# Side-chain edits in a nanobody modelled against UPF0250 protein HKO88_09215

The target was UPF0250 protein HKO88_09215 from a Xanthomonadales bacterium.

Target sequence: MASVNPPKNTQNEQETLFEFPCKFPVKAMGRDEKSLEALVTGIVLRHAELWMDEPVTTIPSSSGTYLSVTVTIEATSKPQLDRIYQDLTDCEQVLIAL

Starting nanobody, numbered sequentially along the chain: EVQLQASGGGLVQAGGSLRLSCAASRSLSSIIRMGWYRQAPGKQRELVASILVFGGTSYPDSVKGRFAISRDNAENTVYLQMNSLKPEDTAVYYCNTEDGGTKDFWGQGTQVTVSS

Here is the predicted structure of the unmutated complex.
């Protein structure tokens, strides 16, 4: 069996009119912990720059039990976004990345 | 500004399936994120599925493996396939968009009722 390369998000995927670079609000939801905003921010900014120095925001989630952290970035490619979302998904404190 | 029209709800027995639709007034290729939320009586609205303009999808554990979000750019429509439905899934389902601004745009809800 030939080695399988993981599919990249650019491979035969749905069409989009979005062009990079673009403004992209990365969101992560997690439990109401003191470190959540810093943890999410650190993960995201490992791979990206803030869009025009927009502040990171944290608000209560619609369920009221969690926090929603938004880090608005200059997204430069689909693989960059994939790496960000993978790292967020791997983080125990992040329940949902969206 | 985006107008959204959600449809496809109804009454279904536990273990059954439904497919919800959310038609958008603007090309899906220009919308960063679309999602489905639900709200049961006396509860706060909660996310059940999200799809990014570049194809990535996200689900909370409560529906993962049972629900699938997808999009059809030709029809400007996002779908929620709901399988293995449980009475706990009974709620009004809403679709929304986020287009990079500070406000979400929401459709009217569609009722899903799962009988035991």

All structures and outcomes were computed predictions, and none was confirmed by experiment.

## 1. S29G and S50E

Binder S29, in CDR1, lay against target T16 and L17 and formed hydrogen bonds with both, while S50, in CDR2, touched target L98. In terms of predicted binding, S29G with S50E was a large step backward from the starting design. No reliable pose emerged. Glycine may have loosened the loop, or glutamate may have placed a charge against a nonpolar side chain.

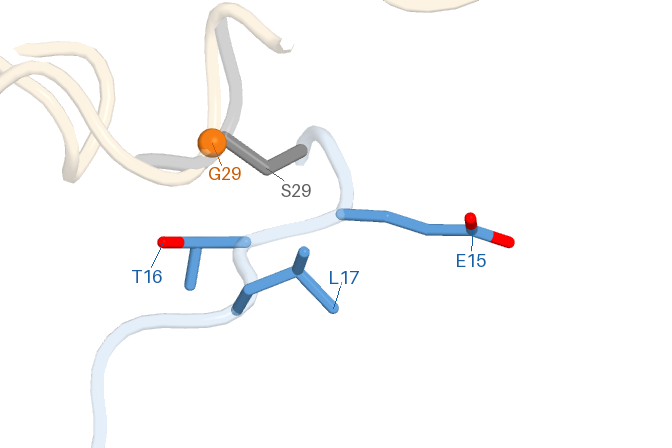
S29G, overlaid on the earlier pose, is shown with target E15, T16 and L17 (old side chain gray, new orange, target blue). Each close-up shows one of several predicted models, with close polar atoms joined by dashes; a bond that most other predictions lack is treated as absent in the text.

## 2. S29T and R33S

Besides exchanging S29 for threonine, this candidate shortened CDR1 residue R33, which touched target L98 and sat near the like charge of target K27. When it was set against the starting design, its predicted binding was far inferior. The binder could not be placed with confidence. Any relief of charge repulsion was apparently outweighed, perhaps by the loss of arginine's long side chain.

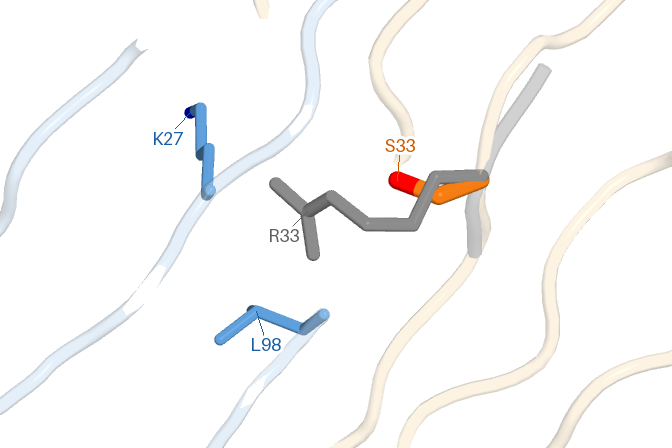
R33S is overlaid on the earlier pose beside target K27 and L98.

## 3. G56W

Binder G56, in CDR2, had no persistent contact with the target. With G56W, binding was expected to increase greatly, and this candidate became the working design.

The tryptophan rested on Y85 and Q86 in a target helix, and the pose shifted. Binder F54 gained contacts with target D82 and Y85, and binder L52 reached target L98. The broad indole ring probably covered unused helical surface and helped seat the rest of the loop.

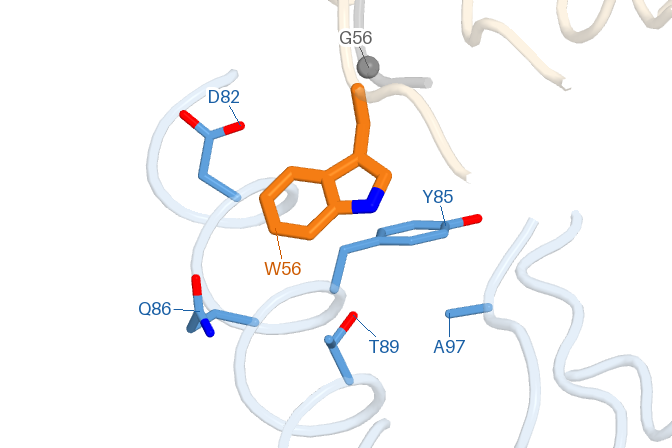
G56W is shown with target D82, Y85, Q86, T89 and A97.

## 4. S30T and L52F

Binder S30, in CDR1, only grazed target T16, whereas L52, in CDR2, lay against target Y85 and L98. The S30T, L52F candidate was predicted to bind far worse than the working design. Its pose was uncertain. Phenylalanine may have been too bulky for the space leucine filled, although the threonine could also have contributed.

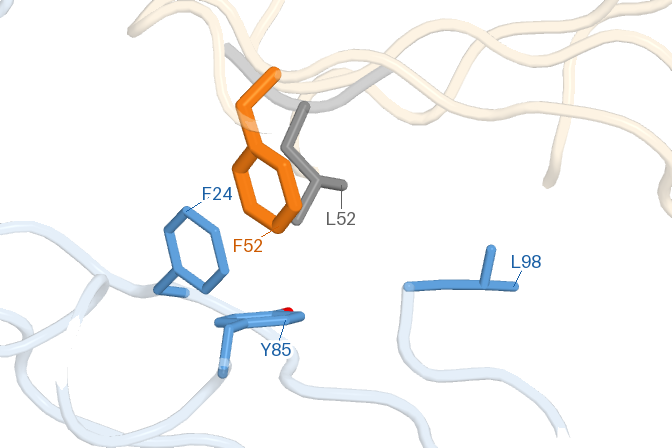
L52F is shown with target F24, Y85 and L98.

## 5. R33P, S50Y and F54M

Binder R33 now hydrogen-bonded to the backbone of target P25 and L98, and S50 brushed L98. Binder F54, in CDR2, sat among target F24, K78, L81, D82 and Y85. Against the working design, the candidate carrying R33P, S50Y and F54M lost heavily on predicted affinity. The model found no dependable arrangement. Proline could not supply arginine's hydrogen bonds and methionine lacked the aromatic ring, but no single edit could be blamed.

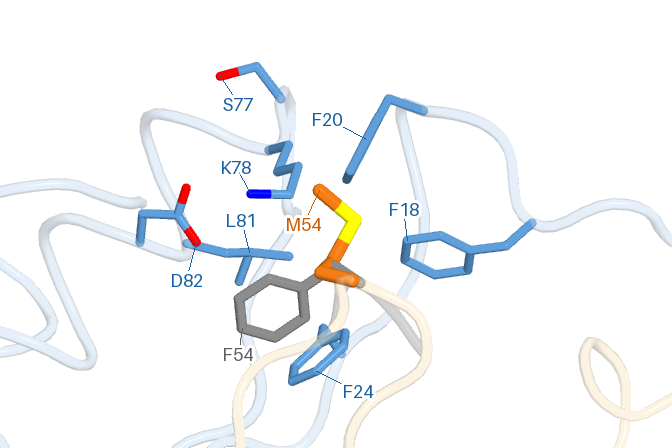
F54M is overlaid on the earlier pose among target F18, F20, F24, S77, K78, L81 and D82.

## 6. S30V, V53I and F54L

These edits replaced binder S30, at the fringe of target T16; V53, a CDR2 residue on target F18; and F54, between target F24 and the helix. In the computational screen, they were predicted to weaken binding severely.

The pose moved. Binder V30 had no lasting contact, I53 stayed on F18, and L54 touched target F18, K78 and L81 but not F24, D82 or Y85. Binder W56 gained a hydrogen bond to target D82, while S29 left target L17. Leucine probably filled the site less completely than the flat ring had.

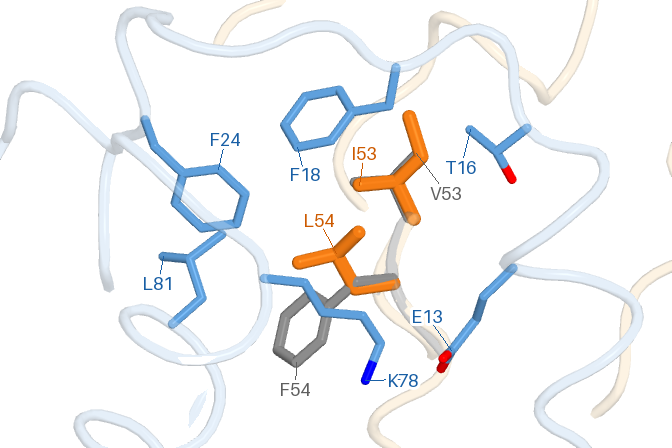
F54L and V53I are shown with target E13, T16, F18, F24, K78 and L81, with the old binder laid onto the new pose.

## 7. G100A and G101D

In CDR3, binder G100 skimmed target K23 and G101 made no regular contact. In terms of predicted binding, G100A with G101D was an improvement, and both edits entered the working design.

Binder A100 packed against K23, D101 formed a salt bridge with it, and T102 came to rest on target P25. Charge pairing may have helped, as may the stiffening of a loop that lost two glycines.

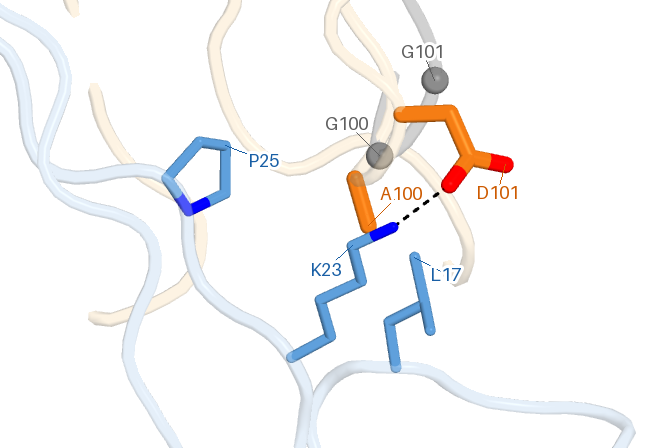
G100A and G101D are shown with target L17, K23 and P25.

## 8. T102N

Binder T102, in CDR3, lay on target P25. When the T102N candidate was set against the working design, their predicted binding was indistinguishable, and the edit was not adopted. Asparagine kept the contact, suggesting that either small polar side chain could serve here.

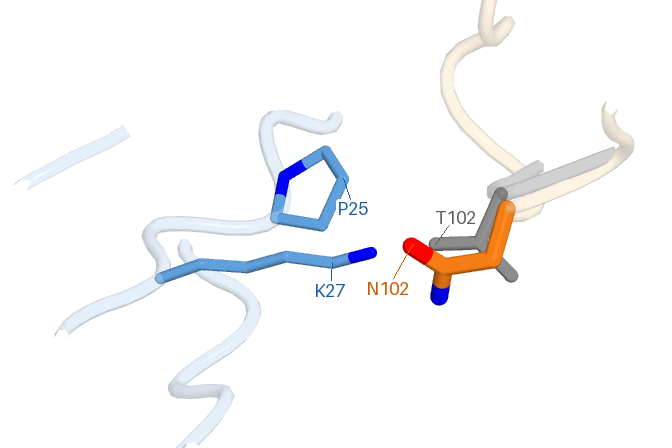
T102N is shown with target P25 and K27, with the old binder laid onto the new pose.

## 9. S29L

Binder S29 by now made only glancing contact with target L17 and F18. With S29L, binding was expected to stay level, and the working design was unchanged. Leucine lay against target T16 and L17, and binder framework residue L47 picked up target L98. Extra packing on this possibly mobile target loop seemed to be worth little.

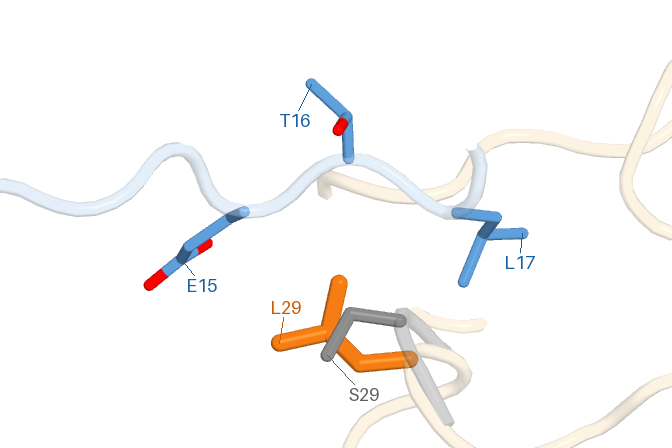
S29L is shown with target E15, T16 and L17.

## 10. S58A

Binder S58, in CDR2, touched target I96 and hydrogen-bonded to the backbone of target A97. The S58A candidate was predicted to bind about as well as the working design and was not retained. Alanine preserved the I96 contact without the hydrogen bond, which may have been worth little more than a bond to water.

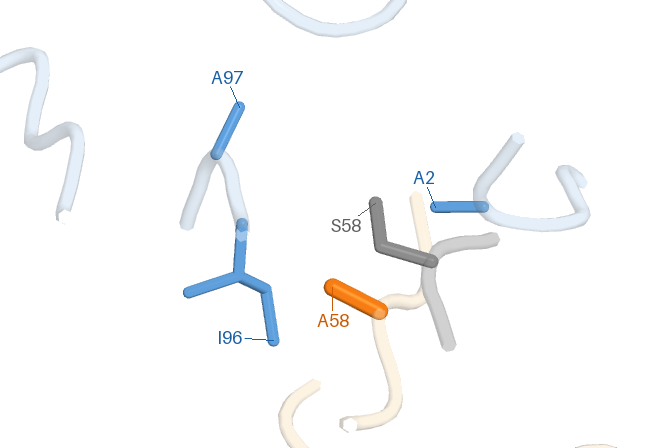
S58A is shown with target A2, I96 and A97.

## 11. S50P and D101Q

Binder S50 lightly touched target L98, and D101 held the salt bridge to target K23. The candidate with S50P and D101Q tied with the working design on predicted affinity and was set aside.

Binder P50 packed against target I96 and L98, framework Q44 touched target S62, and Q101 lost hold of K23. Either the new nonpolar packing offset the missing salt bridge, or neither mattered much.

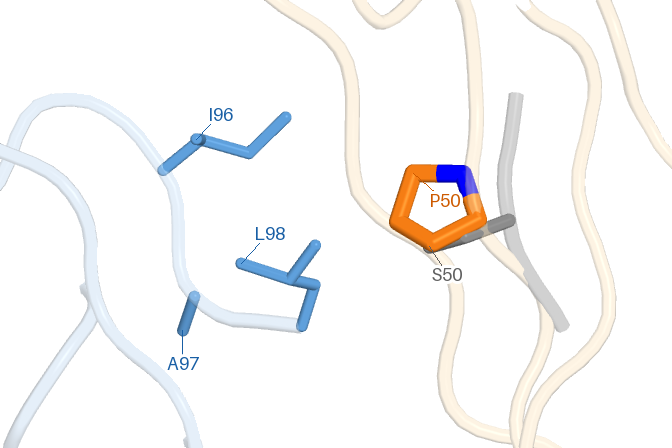
S50P is shown with target I96, A97 and L98.

## 12. R33Y and L52M

Binder R33 lay along target K27 and L98 while bonding to the target backbone, and L52 bridged target Y85 and L98. In the screen, R33Y with L52M was predicted to weaken binding sharply. No convincing pose was obtained. Tyrosine probably could not reproduce arginine's hydrogen bonds, although replacing the branched leucine may also have been costly.

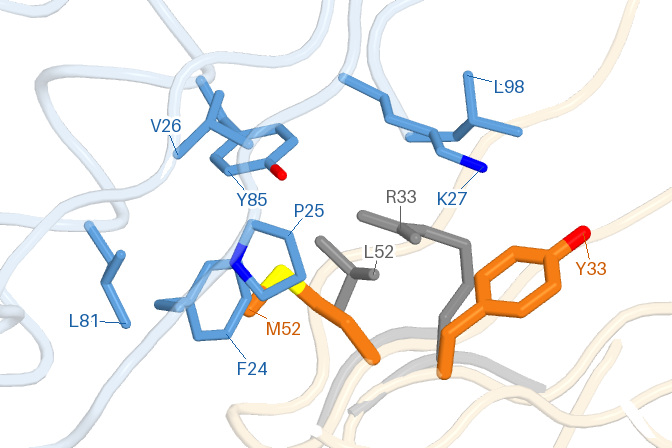
R33Y and L52M are overlaid on the earlier pose among target F24, P25, V26, K27, L81, Y85 and L98.

## 13. I32P and V53I

Binder I32, in CDR1, rested on target F24 and P25, and V53 on target F18. In terms of predicted binding, I32P with V53I was neither a gain nor a loss, so the working design stood. Binder P32 retained only F24, and I53 remained on F18. Both sites seemed to accept compact nonpolar substitutes, making V53I an unlikely cause of candidate 6's decline.

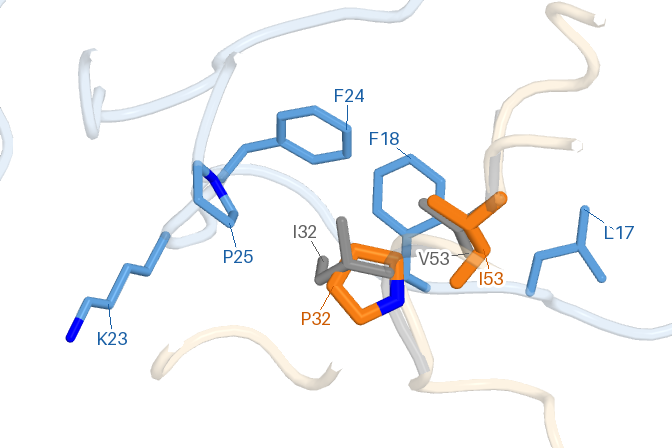
I32P and V53I are shown with target L17, F18, K23, F24 and P25.

## 14. L52A and V53L

This candidate trimmed binder L52, which touched target Y85 and L98, and enlarged V53, which touched target F18. Set against the working design, its predicted binding was inferior. Binder L53 kept F18, but A52 lost both partners and merely grazed target F24. The hydrophobic gap left by alanine was the likelier cause.

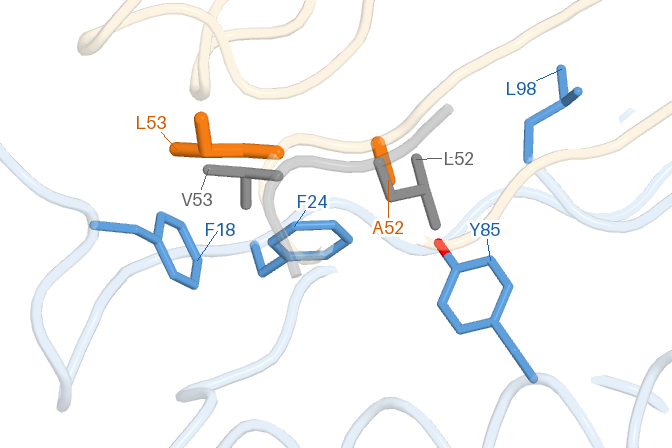
V53L and L52A are shown with target F18, F24, Y85 and L98.

## 15. D99F and A100I

In CDR3, binder D99 brushed target P25 and A100 sat against target K23. With D99F and A100I, binding was expected to decrease relative to the working design.

Binder F99 found no stable partner, and I100 touched target F18 instead of K23. The salt bridge from binder D101 disappeared, as did the contact between binder I32 and target F24. The added bulk probably displaced the loop.

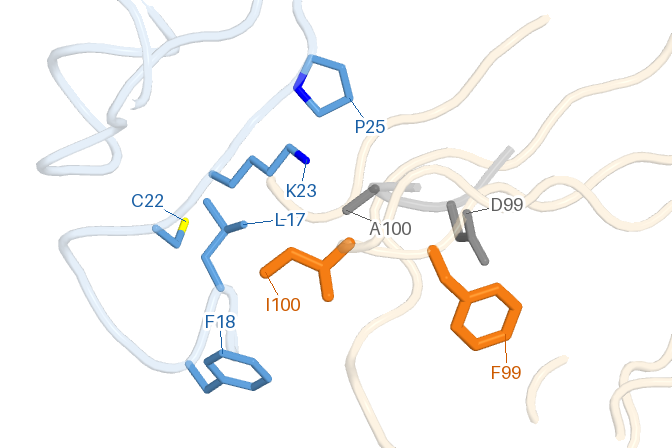
A100I and D99F are shown with target L17, F18, C22, K23 and P25.

## 16. I32Y, L52F and F54E

Binder I32 touched target F24 and P25, L52 touched target Y85 and L98, and F54 was surrounded by target F18, F24, K78, L81, D82 and Y85. The I32Y, L52F, F54E candidate was predicted to bind far worse, and its placement was unresolved. Glutamate would have brought a charge into largely nonpolar surroundings near target D82, and the two new rings may have caused crowding.

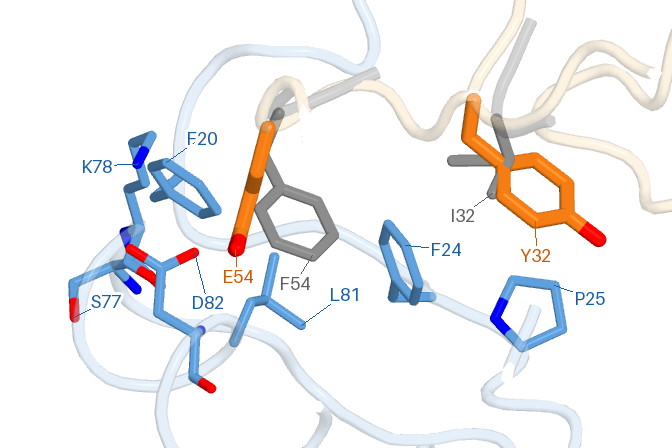
F54E and I32Y are overlaid on the earlier pose among target F20, F24, P25, S77, K78, L81 and D82.

## 17. S29L, T102N and D104E

Binder S29 skimmed target L17 and F18, T102 lay on target P25, and D104, in CDR3, had no consistent contact. Against the working design, the candidate with S29L, T102N and D104E won on predicted affinity, and all three edits were kept.

Binder L29 only grazed target T16, L17 and F18, N102 brushed target P25 and K27, and E104 still had no steady partner. These contacts did not explain the gain. S29L and T102N had each been neutral alone, but D104E was never tried alone, so its effect could not be separated from that of the combination.

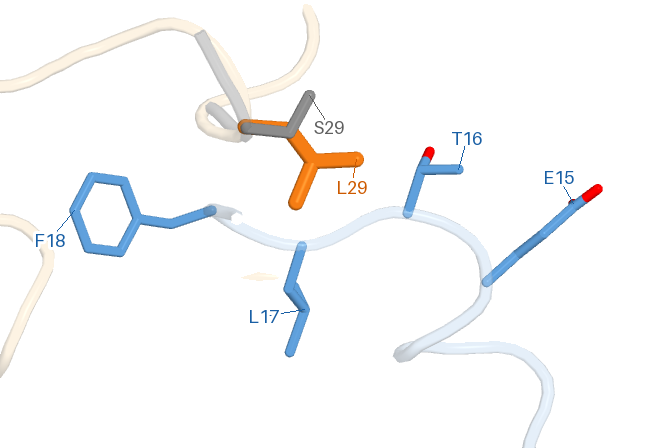
S29L is shown with target E15, T16, L17 and F18.

## The best design and what the predictions favored

The best design carried S29L, G56W, G100A, G101D, T102N and D104E. It had a confidently modelled interface and was predicted to bind far better than the starting nanobody.

Final sequence: EVQLQASGGGLVQAGGSLRLSCAASRSLLSIIRMGWYRQAPGKQRELVASILVFGWTSYPDSVKGRFAISRDNAENTVYLQMNSLKPEDTAVYYCNTEDADNKEFWGQGTQVTVSS

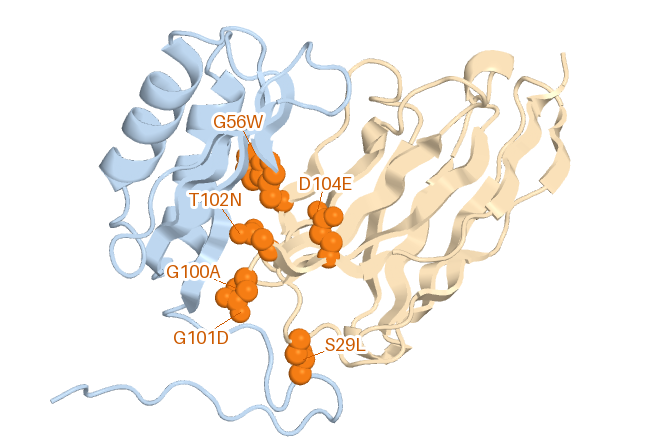
The final complex is shown with the target pale blue, the binder pale orange and the side chains that differ from the start as orange spheres.

The predictions favored a hydrophobic CDR2 spanning the target's helix and strands: tryptophan at binder position 56 on target Y85 and Q86, phenylalanine at 54 among target F18, F24 and the helix, and leucine at 52 between target Y85 and L98. They also favored binder R33 bonding to the target backbone, despite the nearby K27, with which binder E98 formed a salt bridge. Only the tryptophan's benefit was isolated, but every candidate that replaced R33, L52 or F54 fared worse.

Binder positions 32 and 53 suited modest nonpolar side chains, and 58 accepted serine or alanine. Near target K23, the predictions favored a small residue at binder 100, with aspartate at 101 compatible but not shown to be essential. The edits to avoid, judging from combined changes, were bulky residues at binder 99 and 100, a charge or large ring at 50, a change of size or shape at 52, and removal of the aromatic ring at 54.